# Nanobody variants against an Arabidopsis thioredoxin domain

The target is the thioredoxin domain of 5'-adenylylsulfate reductase-like 4 from Arabidopsis thaliana.

Target sequence: GVESDERPRFVAVTEGDERWLQIALDMIHKNKCDYVALLFYASWCPFSRSFRPSFDVISSLYSSIPHFAIKESSIKPSTLSKYGVHGFPTLLLLNSTMRARYRGTRMLDSLVAFYSDVTG

Starting nanobody, numbered sequentially along its chain: QLQLVESGGGLVQAGGSLRLSCTASGRIFLMGWFRQGPGKEREFVASIISKIDRTYYADSVKGRFTISRDNAKNTLYLQMNSLKSEDTAVYYCAKITFVGGDNTEEWVKAADVWGKGTRVTVSS

Structure prediction before any mutation:
């Protein structure tokens, strides 16, 4: 097999639920961060599983942004609908006034471009 | 066109060390080393992400091989210590487009630009 052994002391992706989503929003409101990143995923979805390693890498590259991974089964369908989450995986970057949805693949160059374009 | 040029291969005795280099003609975010032994499929060896200290190693080389890079020179290195006869292979440098995780086939699929390879022979 292959082993990742280079998880530095950077803050890891937070596994979240309905409560953690509210905490993420509060961070923006309290000016603790300018953006948060939310990955909505389903463990039964192969695309979610194949995407997750790229999300883990991008979280280390943009360590000033808190990153949350939110499992489909831990959040109400009505909340998913409010955030426009109709499939998995869905990656959002949020600030106080906007919500940007990533529409690309697990390609790292595409993710870097997305984060760079959204955060300036 | 992005080009990758490997060097540093050669003949070395078991237990010995060798350092491979790969010079890229442009900046690459995720690079790695792969190898193809006699009669075998190409397999993942190690990878490294620029700008962060994130590396990945195949289980067969962990603890013996160290991947590193020099961003100023666009050069990727593979330090190979405690070499074994099963390390005999053509070693390839590659640009990698996504993380393959625990699966060598996914790492191979993720590589989209390959060098021509450098041969390493480990004699007993």
């Amino acid at each position: 097999g292959v082993e990742s052994d280079e998880r530095p002391r950077f803050v890891a992706v937070t596994e979240g639920d309905e409560r953690w989503l509210q905490i993420a929003l509060d961070m923006i409101h309290k000016n603790k961060c300018d953006y948060v990143a939310l990955l909505f995923y389903a463990s039964w979805c192969p695309f979610s599983r194949s995407f997750r390693p790229s999300f883990d890498v991008i979280s280390s590259l943009y360590s000033s942004i808190p990153h949350f991974a939110i499992k489909e089964s831990s959040i109400k369908p009505s909340t998913l609908s409010k955030y426009g989450v109709h499939g998995f995986p869905t990656l959002l970057l949020l600030n106080s006034t906007m919500r940007a949805r990533y529409r690309g693949t697990r390609m790292l160059d595409s993710l870097v471009a997305f984060y760079s374009d959204v955060t300036g | 066109q992005l080009q990758l040029v490997e060097s540093g291969g050669g003949l070395v005795q078991a237990g010995g060390s060798l350092r491979l280099s790969c010079t890229a003609s442009g900046r690459i975010f995720l690079m790695g080393w792969f190898r193809q032994g006699p009669g075998k499929e190409r397999e993942f060896v190690a990878s490294i992400i620029s700008k962060i200290d994130r590396t990945y190693y195949a289980d067969s080389v962990k603890g013996r091989f160290t991947i590193s890079r020099d961003n100023a020179k666009n050069t990727l290195y593979l330090q190979m210590n405690s070499l074994k006869s099963e390390d005999t292979a053509v070693y390839y440098c590659a640009k990698i487009t996504f993380v393959g995780g625990d699966n060598t086939e996914e790492w191979v699929k993720a590589a989209d630009v390959w060098g021509k390879g450098t041969r390493v022979t480990v004699s007993s």

All structures and outcomes here are computed rather than measured, so real binding may differ.

1. What happens when the starting nanobody takes D102→M and T104→V? Prediction: the pair is severely damaging and is not kept. Binder D102 shares a backbone hydrogen bond with target V2, which binder T104 only grazes. With both polar side chains made hydrophobic, the nanobody can no longer be placed reliably on the target. Methionine could form the same backbone bond, so the cause may be a change in loop shape.

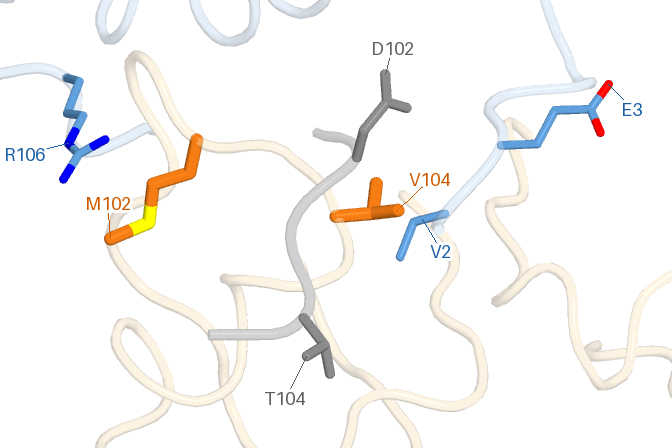
D102→M and T104→V laid onto the earlier pose near target V2, E3 and R106, with old side chains gray, new ones orange and target residues blue. Here and below, any dashes link polar atoms that lie close in one sampled model; the text follows the consensus of the predictions, so the two can differ.

2. How does the starting design respond to K51→R with F98→L? Prediction: the variant is highly damaging and is dropped. Binder K51 hardly reaches target L61, whereas binder F98 rests against target R106. An aromatic ring offers arginine a flat face that leucine lacks, which may explain why no dependable binding position emerges. A contribution from K51→R cannot be excluded.

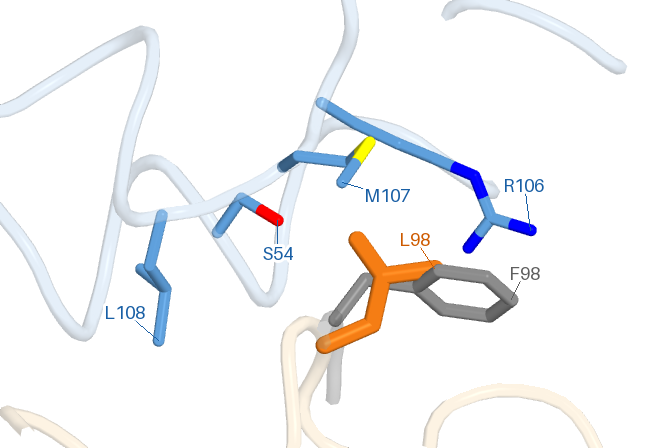
F98→L beside target S54, R106, M107 and L108.

3. What about two leucines, G101→L and N103→L? Prediction: together they are strongly damaging, and the start remains the running best. Both original residues only brush target V2, so their contacts do little to explain why the variant's placement becomes uncertain. Glycine and asparagine often support tight turns, and leucines may distort this loop.

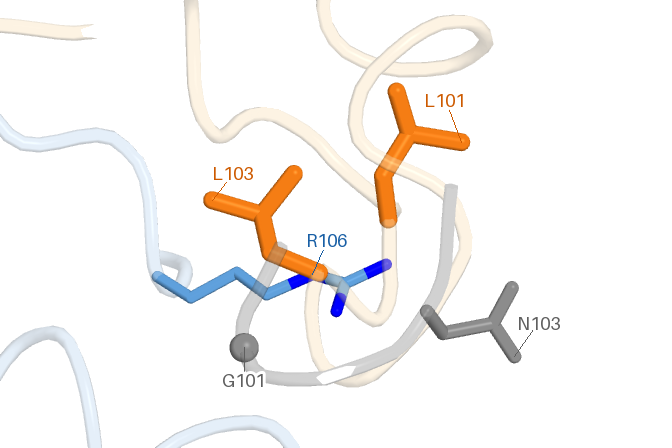
G101→L and N103→L laid onto the earlier pose, with target R106.

4. What follows from combining F29→H and F98→T? Prediction: this is severely damaging, and neither mutation is carried forward. Binder F29 lies against the hydrophobic target residues L61 and L108, while binder F98 meets target R106. More polar side chains plausibly weaken both patches, but the modelled complex is too uncertain to show what either new residue does.

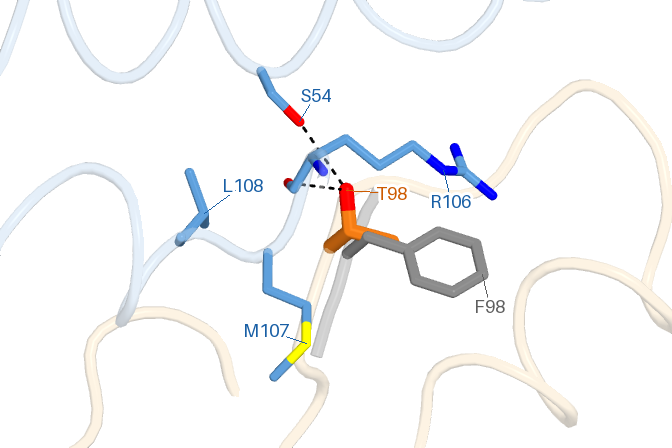
F98→T with target S54, R106, M107 and L108.

5. What does F98→D do alone? Prediction: it is highly damaging, so F98 stays. An aspartate near target R106 might seem to offer a salt bridge, yet the nanobody finds no convincing position on the target. This single mutation suggests that the ring's broad packing surface matters here, and that a short side chain of complementary charge cannot replace it.

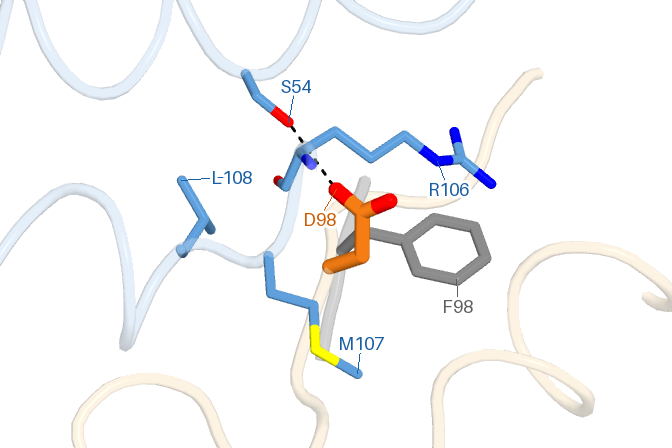
F98→D near target S54, R106, M107 and L108.

6. And if T55→H accompanies F98→D? Prediction: the combination is severely damaging too, and is discarded. Binder T55 originally hydrogen bonds to target D5, and binder F98 leans on target R106. The variant has no reliable arrangement from which to read new contacts. F98→D is enough to account for the outcome, so all we learn about the histidine is that it provides no rescue.

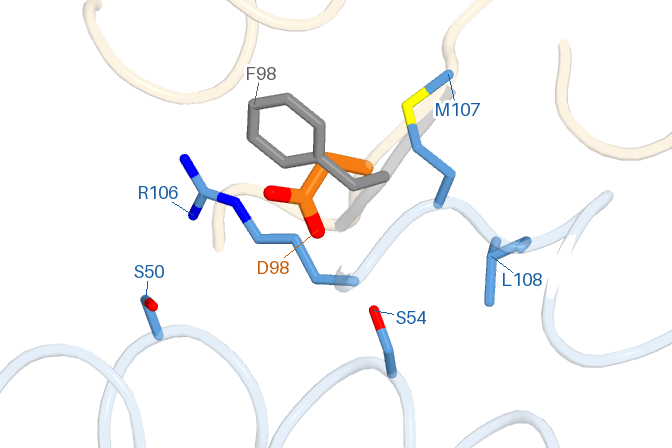
F98→D laid onto the earlier pose, among target S50, S54, R106, M107 and L108.

7. How do I52→S and D53→Y fare? Prediction: they are strongly damaging, leaving the running best unchanged. Binder I52 nestles against S60 and L61 on a target helix, while binder D53 only skims target E6. How the variant would sit is unclear. A small, polar serine probably gives up useful packing, although the bulky tyrosine could also interfere.

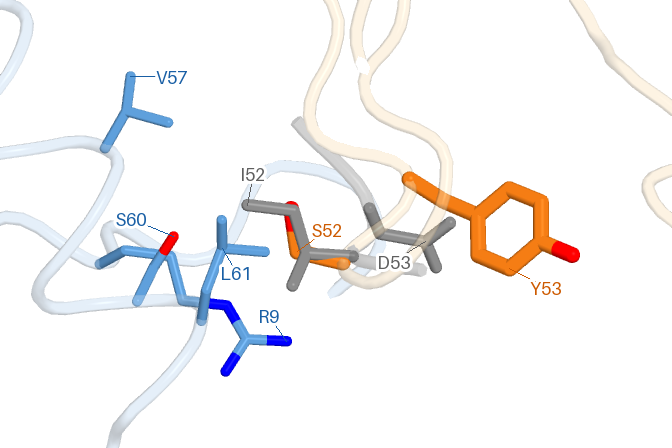
I52→S and D53→Y with target R9, V57, S60 and L61.

8. What is the effect of I49→V with T97→L? Prediction: the pair is advantageous and becomes the running best. Binder V49 touches target V57 as isoleucine did. Binder L97 retains both the packing against target M107 and the backbone hydrogen bond with target L108.

   The nanobody also shifts: its F29 moves from target L61 and L108 to V112, its V99 gains contact with target S54, and its F44 leaves target V2. Leucine may suit the nonpolar methionine, or the smaller valine may let the surfaces settle differently, but neither mutation can be credited alone.

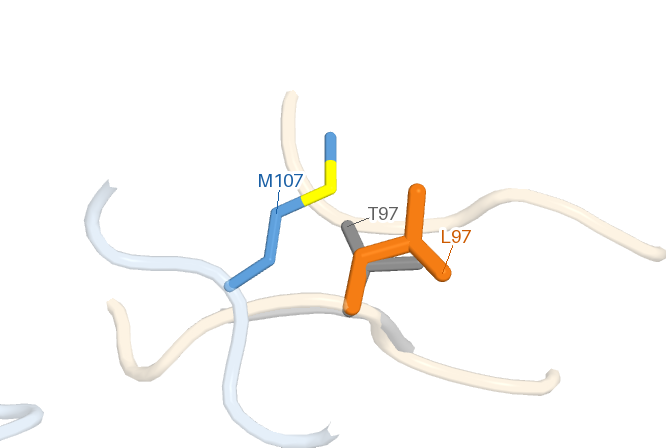
T97→L next to target M107.

9. What happens if E106→D is added to this running best? Prediction: the mutation is damaging, and glutamate is retained. Binder E106 forms a salt bridge with target R106, whereas aspartate makes no lasting contact with the target. The charge is the same but the side chain is one carbon shorter, so reach is the likely problem.

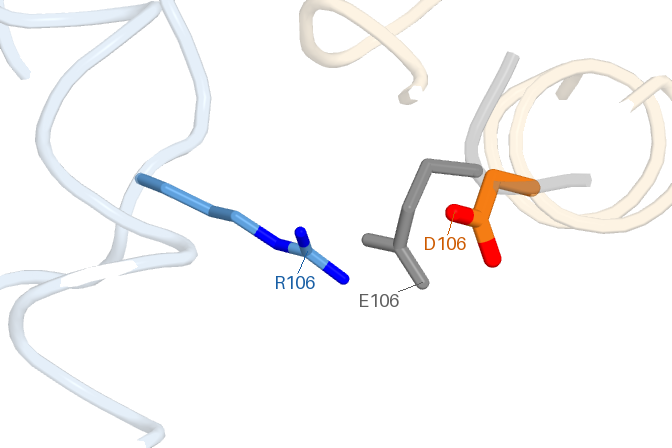
Binder E106→D with target R106.

10. How about R54→L together with E106→L? Prediction: the variant is severely damaging and is set aside. Binder R54 hydrogen bonds to target S60, and binder E106 pairs with target R106. A leucine side chain can supply neither a hydrogen bond nor a charge, and no trustworthy complex emerges. Losing polar links to both a helix and a loop of the target is a plausible cause.

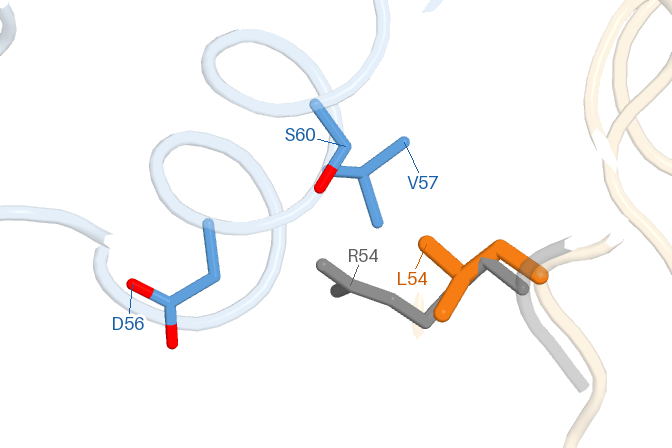
R54→L beside target D56, V57 and S60.

11. What comes of F29→K and V99→F? Prediction: the pair is highly damaging and is not adopted. Binder K29 keeps the contact with target V112 and adds a salt bridge to target D109. Binder F99 still covers target P53, S54 and V57, but loses the backbone hydrogen bond that valine makes to S54.

    Elsewhere, binder L30 parts from target L108, and binder K95 loses its own bridge to target D109. The large ring at 99 may push the backbone away from the helix, though the two mutations' effects cannot be separated.

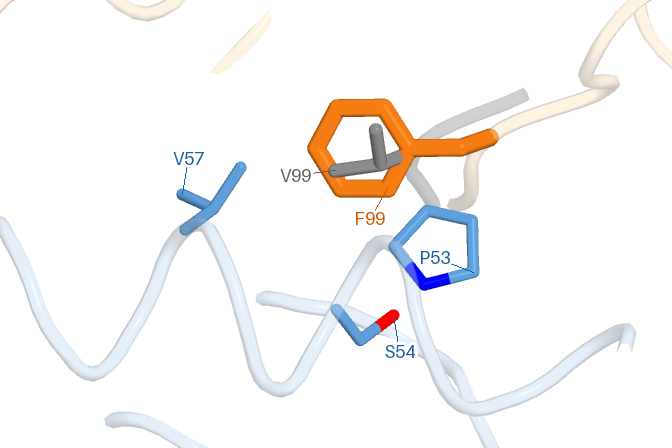
V99→F against target P53, S54 and V57.

12. What does F29→R do by itself? Prediction: it is advantageous and joins the running best. Like lysine, arginine preserves the packing against target V112 and forms a salt bridge with target D109, while binder K95 gives up its bridge. A long nonpolar stem with a charged tip seems to suit these neighboring residues. Since the same exchange of bridges occurs in variant 11, suspicion there leans toward V99→F, although lysine and arginine need not behave alike.

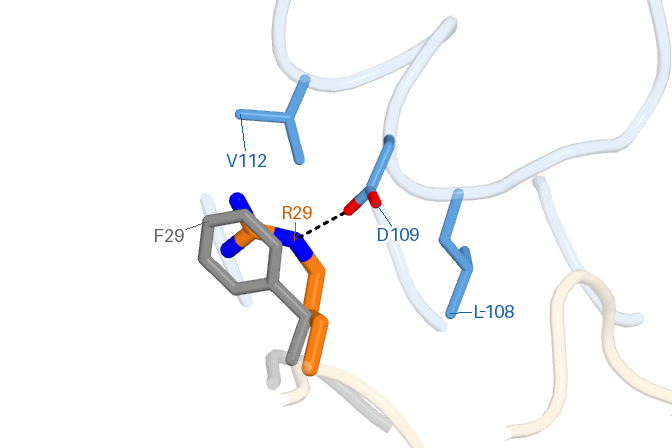
F29→R with target L108, D109 and V112.

13. What if the loop's charges are rearranged by N103→D and E105→R? Prediction: the change is advantageous, and both mutations are carried forward. Neither binder position holds a steady contact with the target before or after, so contacts do not explain the gain. An effect on loop shape or longer-range electrostatics is possible.

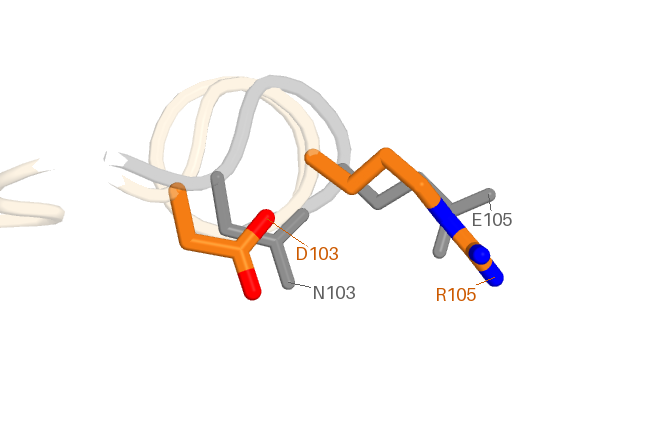
N103→D and E105→R, with no target residue close enough to be drawn.

14. How does the running best take I52→Q with V99→I? Prediction: this is strongly damaging, and both are left out. Binder Q52 still meets target L61 but loses isoleucine's contact with S60. Binder I99 remains against target P53, S54 and V57, yet its backbone hydrogen bond to S54 disappears, as it does with phenylalanine. Even one extra carbon may crowd this site, although the polar glutamine could share the blame.

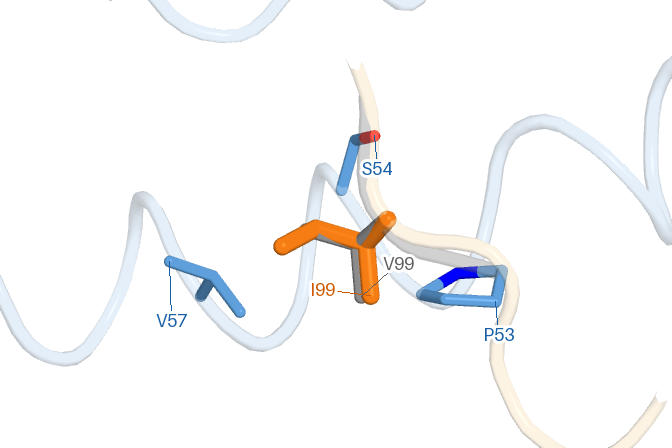
V99→I alongside target P53, S54 and V57.

15. What results from R29→L and L97→T? Prediction: the pair is tolerated, faring about the same, and the running best stays as it is. The nanobody shifts, and its L29 lies against target L61 and L108, giving up arginine's contacts with V112 and D109. Binder K95 regains its salt bridge to target D109, which may compensate. Binder T97 keeps the packing with target M107 and the backbone bond to target L108, so those contacts do not require leucine.

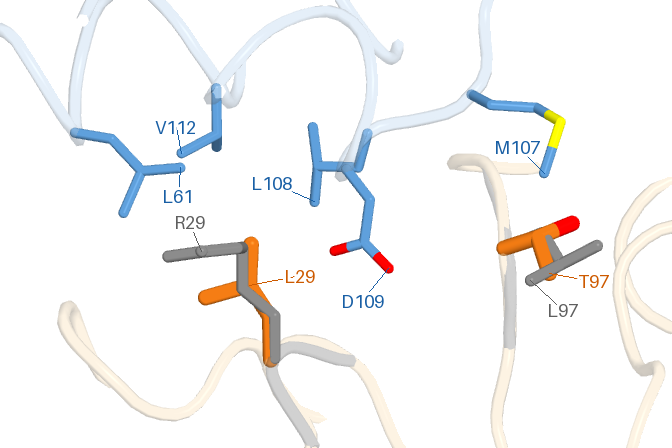
R29→L and L97→T, with the old binder laid onto the new pose, near target L61, M107, L108, D109 and V112.

16. What do L97→M and G101→F do together? Prediction: they are severely damaging and are not kept. Binder L97 holds target M107 and L108, while binder G101 only brushes target P53. The variant cannot be positioned with any certainty. As in variant 3, a large side chain replaces this glycine, hinting that the loop needs its small size or flexibility, but methionine may also contribute.

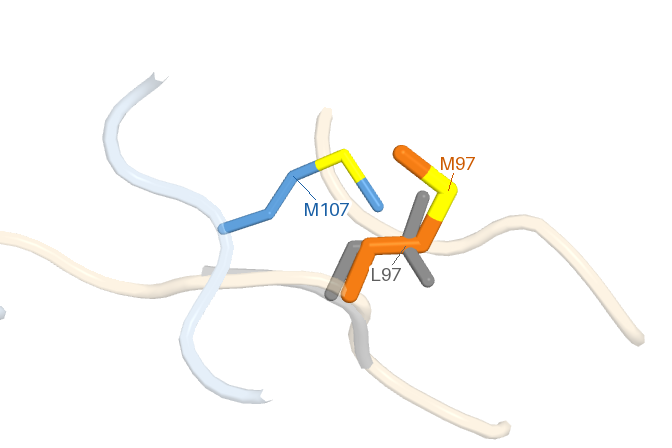
L97→M laid onto the earlier pose beside target M107.

The best design overall is variant 13, which carries F29→R, I49→V, T97→L, N103→D and E105→R. Relative to the start, this set is predicted to be strongly advantageous, and its interface is modelled with confidence.

Final sequence: QLQLVESGGGLVQAGGSLRLSCTASGRIRLMGWFRQGPGKEREFVASIVSKIDRTYYADSVKGRFTISRDNAKNTLYLQMNSLKSEDTAVYYCAKILFVGGDDTREWVKAADVWGKGTRVTVSS

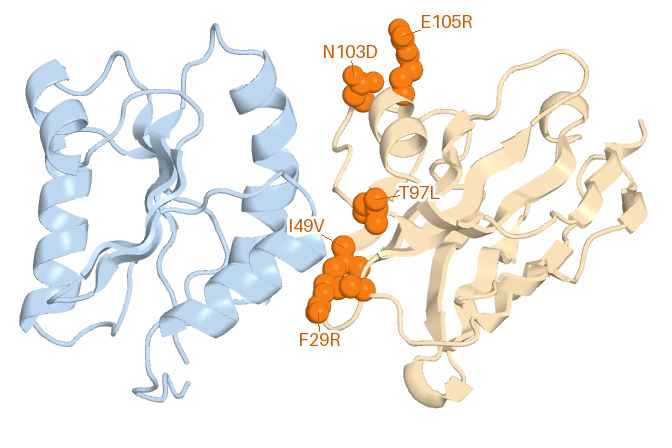
The whole final complex, with the target pale blue, the binder pale orange and side chains that differ from the start as orange spheres.

The predictions favor a binder that holds the target's R106–M107 loop and the nearby helices together. At the loop, they favor an aromatic ring at binder 98 and the reach of glutamate at binder 106, both meeting target R106. Binder 97, as leucine or threonine, lies against target M107 and bonds to the backbone of L108.

Along the target helix from P53 to L61, the preferred binder side chains are compact and hydrophobic (V99, V49 and I52), with binder R54 adding a hydrogen bond to target S60. On the other helix, binder L30 covers target L108, and binder R29 combines packing against target L108 and V112 with a salt bridge to D109. Leucine at 29 does about as well when paired with T97, where binder K95 supplies that bridge.

The clearest things to avoid are aspartate at binder 98 and a shorter acid at binder 106. On the less direct evidence of paired mutations, the predictions also disfavor enlarging the binder's V99 or G101, making its I52 polar, or replacing its polar loop residues with hydrophobic ones.